# Mutating a nanobody against a STAS/SEC14 domain

Target, a STAS/SEC14 domain-containing protein from an Acidobacteriota bacterium: MPCDVMVNKGCLLVVKIAGKLAKSELEVSQKVAADVIQREGRARVLILAQTFDGWEEGGNWGELSFMMKYDSQIERIAIVGKEKWEDELLAFTGQGMRTGQVKYFPSARVSPARTWVLE

Starting nanobody: QVQLVESGGGLVQAGGSLRLSCTASGRIAKPILRAWFRQAPGKERDRVSAIYETEDEIWYHDSVKGRFTISRDNAKNTVYLQMNSLKPEDTAVYYCAAQFVGPGSKAIFKLYWGQGTQVTVSS

In silico complex, binder last:
């Protein structure tokens, strides 16, 4: 499962992505996030991507219905990962284009990322 | 690489209209999101309108609903913002933005921003 949900008064979702991310794996994580948002009204997301190796080809990666519906309820996204993926993961999560903030942290900086995303 | 170039800004009296254009050039990838943003002096950049291309859905900020219309001409790789009933509060630099999935259906995500075009609405 690409997503571990930590309920800390309801809004932090911790998602670990390893290897090639499949669209179906993203969709599972999005269903969990939607449930958290519907229950709590908002979400904060920590993405642990230290061993992420890209996106699986052939998925419908242009499909943005989750972001379209829930953008305003996702307040912050922190991404922890390798420098080589920073630009693409920021683009994938819509940094600068979505309402909430998105910030990228180097692989070793999990604790600062967790602190920031909960502020 | 994709370049986004805005045009159509200018000075207009309150109640007037302008049409902004944003043309994509260079290596043209398939867009998944096209949007207009604006930034007034001393304020943060705000999203004005967006087209979610796969969903074929359009979003408008409440402050512009009924007055602004986003549209596109895919043959020209151009997105438009028709701005009617302009108010002094609409004065800002307007930026277009686009999100692409990389060429050949590869999952390579990119975000691009234009340089901006000034819209000034006088009272």
């Amino acid at each position: 499962m690409p997503c571990d949900v930590m309920v800390n008064k309801g809004c932090l979702l911790v998602v670990k992505i390893a290897g090639k991310l499949a669209k179906s794996e993203l969709e599972v994580s999005q269903k969990v996030a939607a449930d958290v948002i519907q229950r709590e009204g908002r979400a904060r997301v920590l993405i642990l991507a230290q061993t992420f190796d890209g996106w699986e080809e052939g998925g419908n990666w242009g499909e943005l219905s989750f972001m379209m519906k829930y953008d305003s309820q996702i307040e912050r996204i922190a991404i922890v990962g390798k420098e080589k993926w920073e630009d693409e993961l920021l683009a994938f999560t819509g940094q600068g284009m979505r309402t909430g903030q998105v910030k990228y942290f180097p692989s070793a900086r999990v604790s600062p990322a967790r602190t920031w995303v909960l502020e | 690489q994709v370049q986004l170039v805005e045009s159509g800004g200018g000075l207009v009296q309150a109640g007037g209209s302008l049409r902004l254009s944003c043309t994509a050039s260079g290596r043209i990838a398939k867009p998944i999101l096209r949007a207009w943003f604006r930034q007034a002096p001393g304020k943060e950049r705000d999203r004005v309108s967006a087209i979610y291309e796969t969903e074929d859905e359009i979003w408008y900020h409440d402050s512009v609903k009924g007055r602004f219309t986003i549209s596109r001409d895919n043959a020209k790789n151009t997105v438009y913002l028709q701005m009617n009933s302009l108010k002094p509060e609409d004065t800002a630099v307007y930026y277009c933005a686009a999100q692409f999935v990389g060429p050949g259906s590869k999952a390579i995500f990119k975000l691009y921003w234009g340089q901006g075009t000034q819209v000034t609405v006088s009272s």

The nanobody sits against a largely hydrophobic patch of target helices and loops, including W55, W61, L64, M68, A91, F92 and M97, with acidic residues nearby. All structures and binding effects here are computed, and only experiments could confirm them.

Numbering is sequential along each chain. Mutations always belong to the nanobody, and each step is compared with the incumbent, the best design so far.

## Step 1: A35Y and K110V

A35 in CDR1 grazes target M97, and K110 in CDR3 grazes target A91. What do tyrosine and valine do here?

They are predicted to impair binding greatly. No reliable pose emerges. Tyrosine may be too large, but the mutations cannot be judged separately.

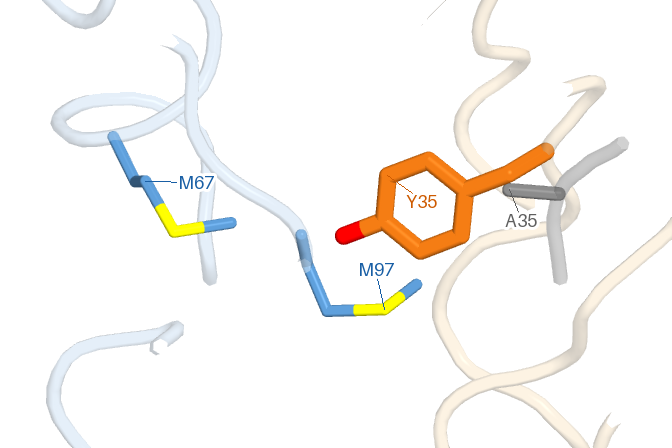
A35Y near target M67 and M97, with the old side chain gray, the new one orange and target residues blue. Each close-up shows one of several predicted models, with close polar atoms joined by dashes; the text follows the consensus of the predictions, so the two can differ.

## Step 2: F109Y and L111K

In CDR3, F109 rests against target W55, W61, A91 and F92, and L111 against target A91, G94 and M97. How do more polar side chains fare?

The pair is predicted to impair binding. Y109 hydrogen-bonds to the target's W61 backbone and K111 to its Q95, but packing is lost against target W55, W61 and G94. The new bonds probably fail to repay that loss.

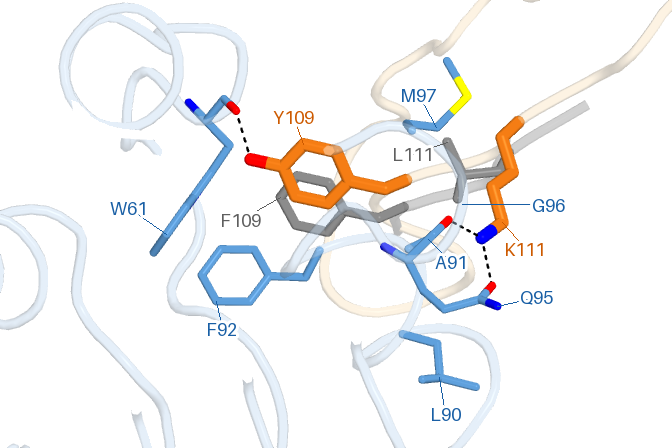
F109Y and L111K with target W61, A91, F92, Q95 and M97.

## Step 3: Y52W, A97L and K106V

Y52 in CDR2 lies against target L64 and M68. In CDR3, A97 brushes target M97 and K106 has no lasting contact. What does extra hydrophobicity bring?

Binding is predicted to be greatly impaired. With no dependable pose, crowding is only a guess.

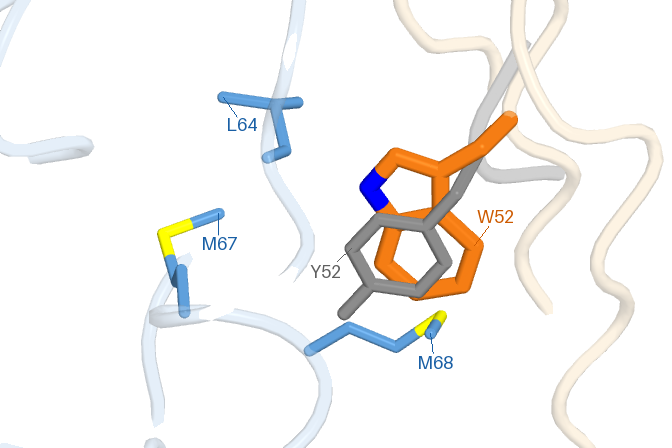
Y52W, overlaid on the earlier design's pose, with target L64, M67 and M68.

## Step 4: E55D and Q99L

E55 in CDR2 hydrogen-bonds to the backbone of target L64 and S65 and touches M68, but sits near the like-charged target E63. Q99 in CDR3 hydrogen-bonds to the target's A91 backbone. What follows from aspartate and leucine?

The change is predicted to impair binding severely, and the pose is uncertain. Aspartate may be too short to reach the backbone, and leucine's side chain cannot hydrogen-bond.

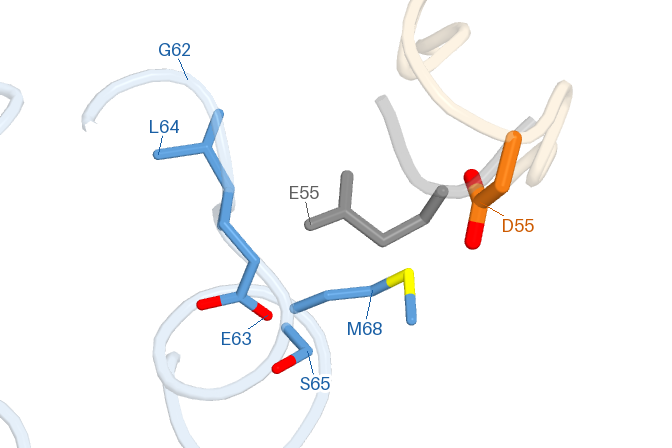
E55D, overlaid on the earlier design's pose, with target E63, L64, S65 and M68.

## Step 5: Y52S and A97V

Y52 covers target L64 and M68, while A97 just reaches target M97. What if one shrinks and the other grows?

This is predicted to impair binding. V97 packs against target M97, but S52 holds no steady contact, and nanobody E55 loses target L64. Nanobody L33 picks up L64, apparently without making up for the missing ring.

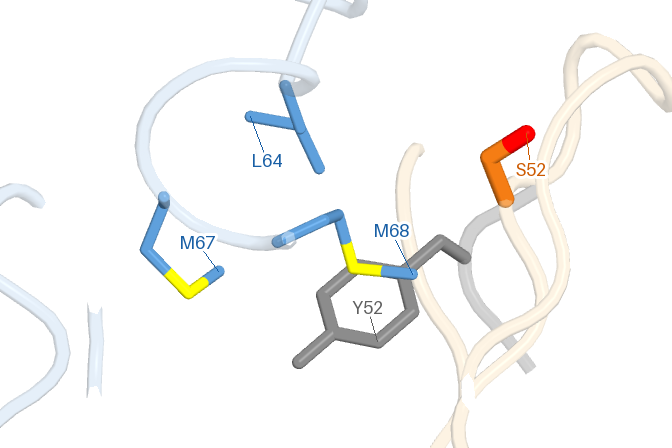
Y52S with target L64, M67 and M68.

## Step 6: I32F, K106G and L111F

I32 in CDR1 touches target G62 and L64, K106 has no stable partner, and L111 meets target A91, G94 and M97. How do phenylalanines and a glycine fit?

They are predicted to impair binding sharply, and no convincing pose forms. The rings may be too bulky, or glycine may loosen CDR3.

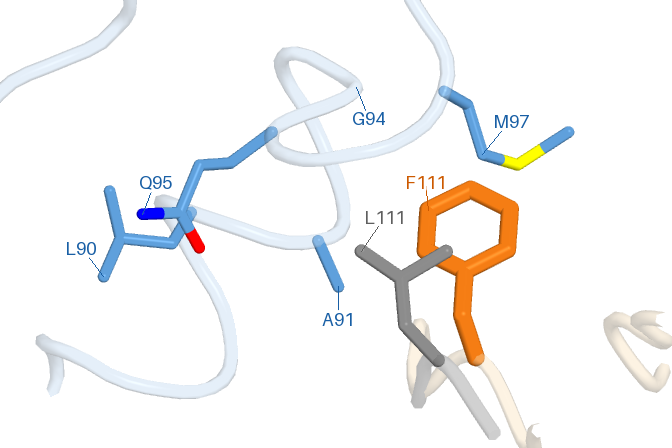
L111F with target A91, G94 and M97.

## Step 7: Y52W, E55Q and A97P

Y52 and E55 share target L64 and M68, and A97 skims target M97. What happens with a larger ring, a neutral amide and a proline?

Together they are predicted to impair binding greatly. W52 keeps the tyrosine's partners and P97 packs against target M97. Q55 hydrogen-bonds to target E63 but gives up the backbone bonds, and nanobody R47 loses its bond to target M97. Those lost anchors may outweigh the relief of charge repulsion.

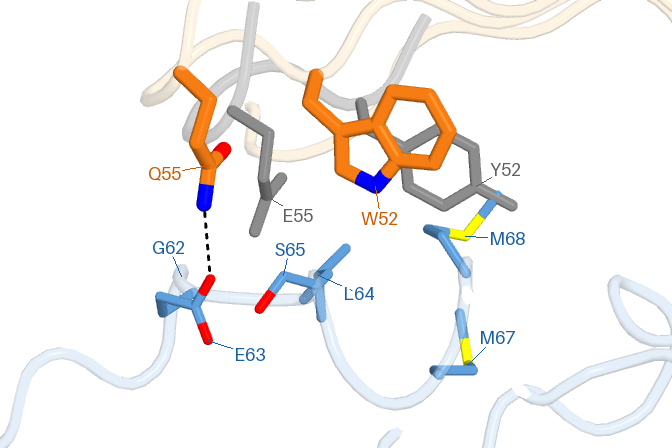
E55Q and Y52W with target E63, L64, S65 and M68.

## Step 8: Y52W and E57S

Nanobody Y52 and E57, both in CDR2, touch target M68. How does tryptophan do alongside serine?

The prediction is greatly impaired binding, without a trustworthy pose. Every variant with W52 has fared badly, which casts suspicion on it, though it never appears alone.

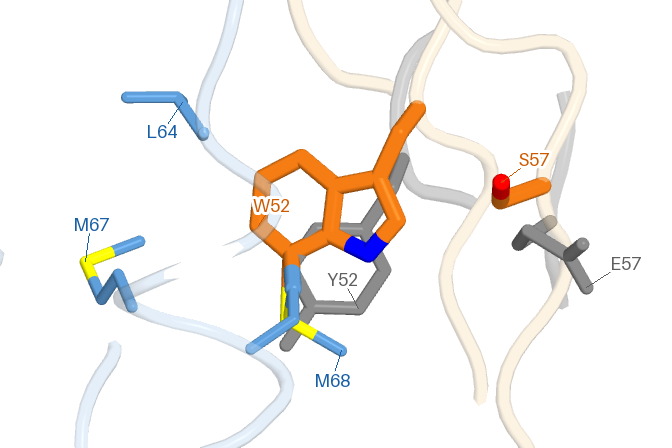
Y52W and E57S with target L64, M67 and M68.

## Step 9: I32L, T54E and L111D

I32 touches target G62 and L64, T54 in CDR2 hydrogen-bonds to the target's G62 backbone, and L111 contacts target A91, G94 and M97. What do a leucine and added acids do?

They are predicted to impair binding heavily. L32 loses target L64, and E54 trades its backbone bond for one to target N60. E54 lies against the acidic target E63 and D111 against nonpolar A91 and M97, both plausibly poor settings for a negative charge.

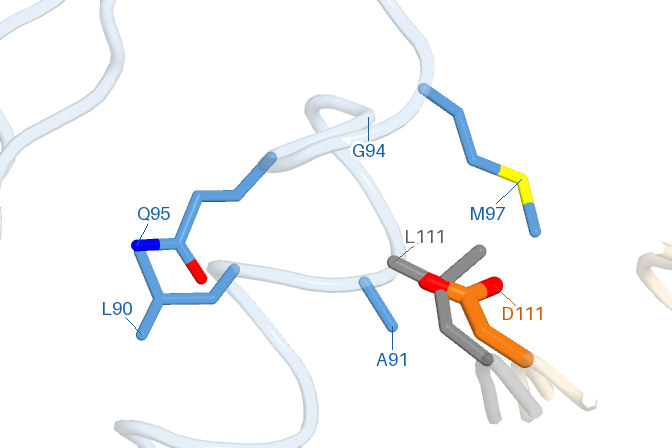
L111D with target A91, G94 and M97.

## Step 10: P31I and A107V

P31 in CDR1 has no persistent contact, and A107 in CDR3 touches target W55. What comes of branched side chains?

They are predicted to improve binding, and this design becomes the incumbent. V107 reaches both target W55 and W61, probably filling space beside their rings. I31 stays off the target, though it could influence the loop's shape.

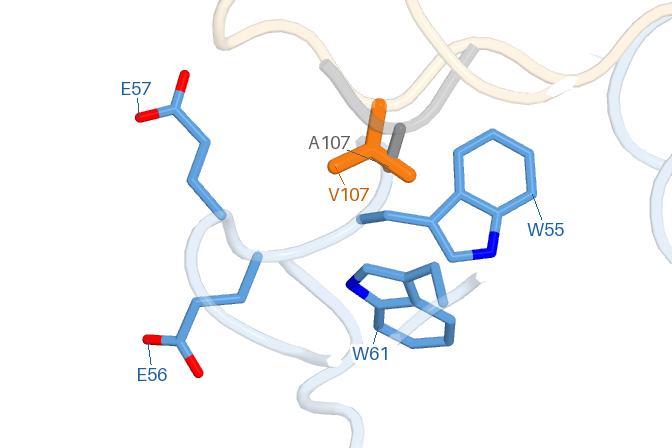
A107V with target W55 and W61.

## Step 11: E55Y and S105N

E55 bonds to the backbone of target L64 and S65, and S105 in CDR3 grazes target E57. How do tyrosine and asparagine compare?

The pair is predicted to impair binding greatly. N105 remains peripheral, while Y55 touches only target E63. Losing the glutamate's hold on the helix is the likelier cause.

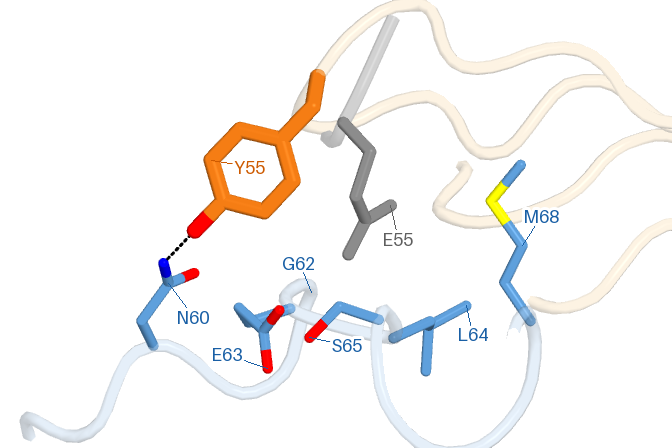
E55Y with target E63, L64, S65 and M68.

## Step 12: E57G, V107I and K110L

Nanobody E57 touches target M68, V107 meets target W55 and W61, and K110 brushes target A91. What happens when glycine accompanies more hydrophobic CDR3 residues?

Binding is predicted to be severely impaired. The pose is unreliable, so contacts cannot explain the result.

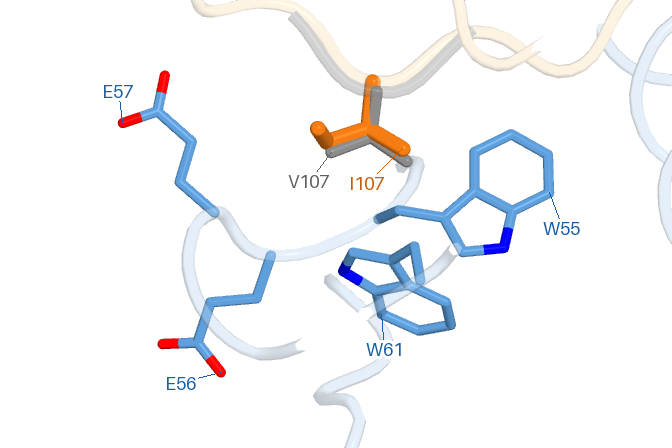
V107I with target W55 and W61.

## Step 13: E55M and V107K

E55 bonds to the target helix backbone, and V107 sits against target W55 and W61. What do long, flexible replacements do?

They are predicted to impair binding greatly. M55 still packs against target L64, S65 and M68 but lacks the hydrogen bonds. K107 leaves the tryptophans for target E88. Either loss could matter.

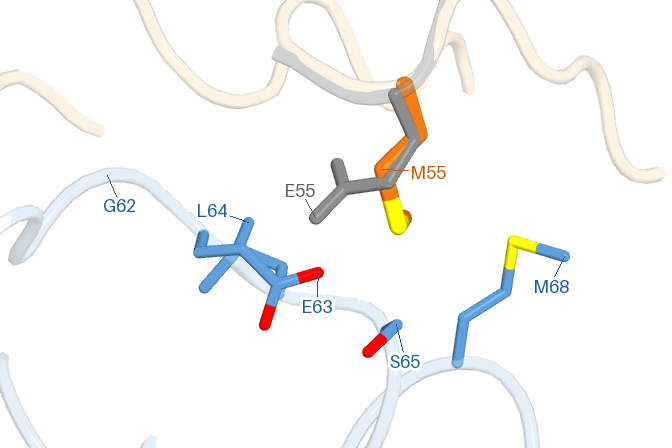
E55M with target L64, S65 and M68.

## Step 14: I32L and K106R

I32 contacts target G62 and L64, and K106 now grazes target E57. What difference do conservative swaps make?

These are predicted to improve binding, and both join the incumbent. L32 keeps the same partners, and nanobody K30 gains target G62. R106 forms a salt bridge with target E88, a plausible source of the gain.

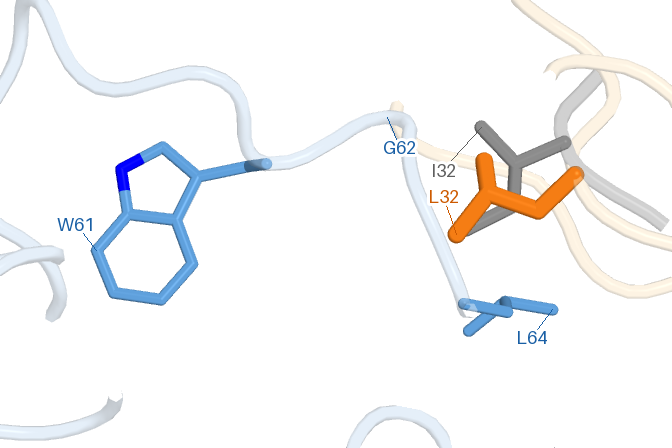
I32L with target W61, G62 and L64.

## Step 15: A50W, Q99I and V101L

A50 in CDR2 makes no steady contact. Q99 bonds to the target's A91 backbone and now touches its L64 and M97, while V101 in CDR3 touches target W61. How does this more hydrophobic trio fare?

It is predicted to improve binding and becomes the incumbent. W50 spreads across target M68, D71 and R98, I99 retains target M97, and L101 retains target W61. Nanobody R47 and Y52 gain hydrogen bonds to target T99 and the L64 backbone, respectively. These gains and the tryptophan's new surface seem to outweigh the backbone bonds lost at nanobody positions 54 and 99.

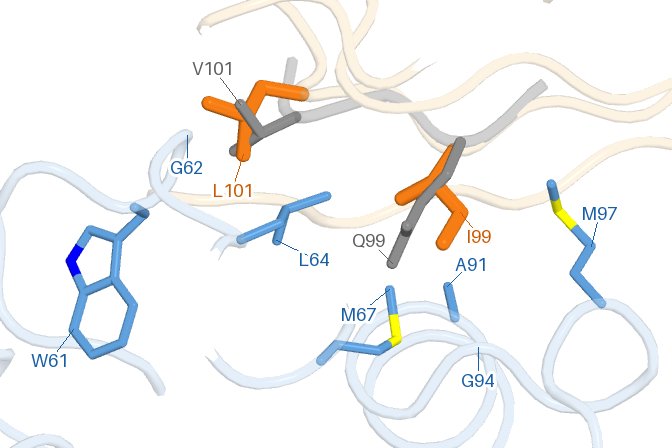
Q99I and V101L with target W61, L64, A91 and M97.

## What this target wants

The best design carries P31I, I32L, A50W, Q99I, V101L, K106R and A107V. It has a confidently modelled interface and is predicted to bind far better than the start.

Final nanobody: QVQLVESGGGLVQAGGSLRLSCTASGRIAKILLRAWFRQAPGKERDRVSWIYETEDEIWYHDSVKGRFTISRDNAKNTVYLQMNSLKPEDTAVYYCAAIFLGPGSRVIFKLYWGQGTQVTVSS

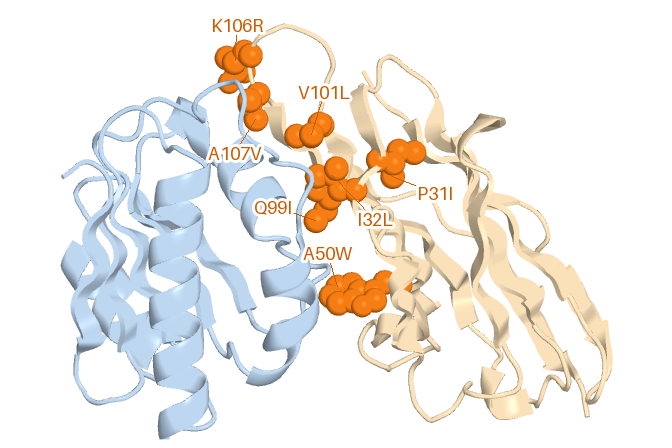
The final complex, with the target pale blue, the nanobody pale orange and mutated side chains as orange spheres.

The predictions favor close-fitting hydrophobic cover, although no mutation was tested alone. Nanobody L101, V107 and F109 cover target W61, the latter two also reaching W55. Nanobody L33, F37, I99 and L111 surround target M97. Aromatic W50 and Y52 lie over target M68, while L32 and Y52 meet target L64. Nanobody arginines R47 and R106 pair with target D71 and E88.

The predictions disfavor charges at nanobody positions 107 and 111, serine or tryptophan at 52, and trading packing for polar contacts. Every variant replacing nanobody E55 also fares poorly, so it is prudent to keep that glutamate, even though it is not among the final design's main contacts.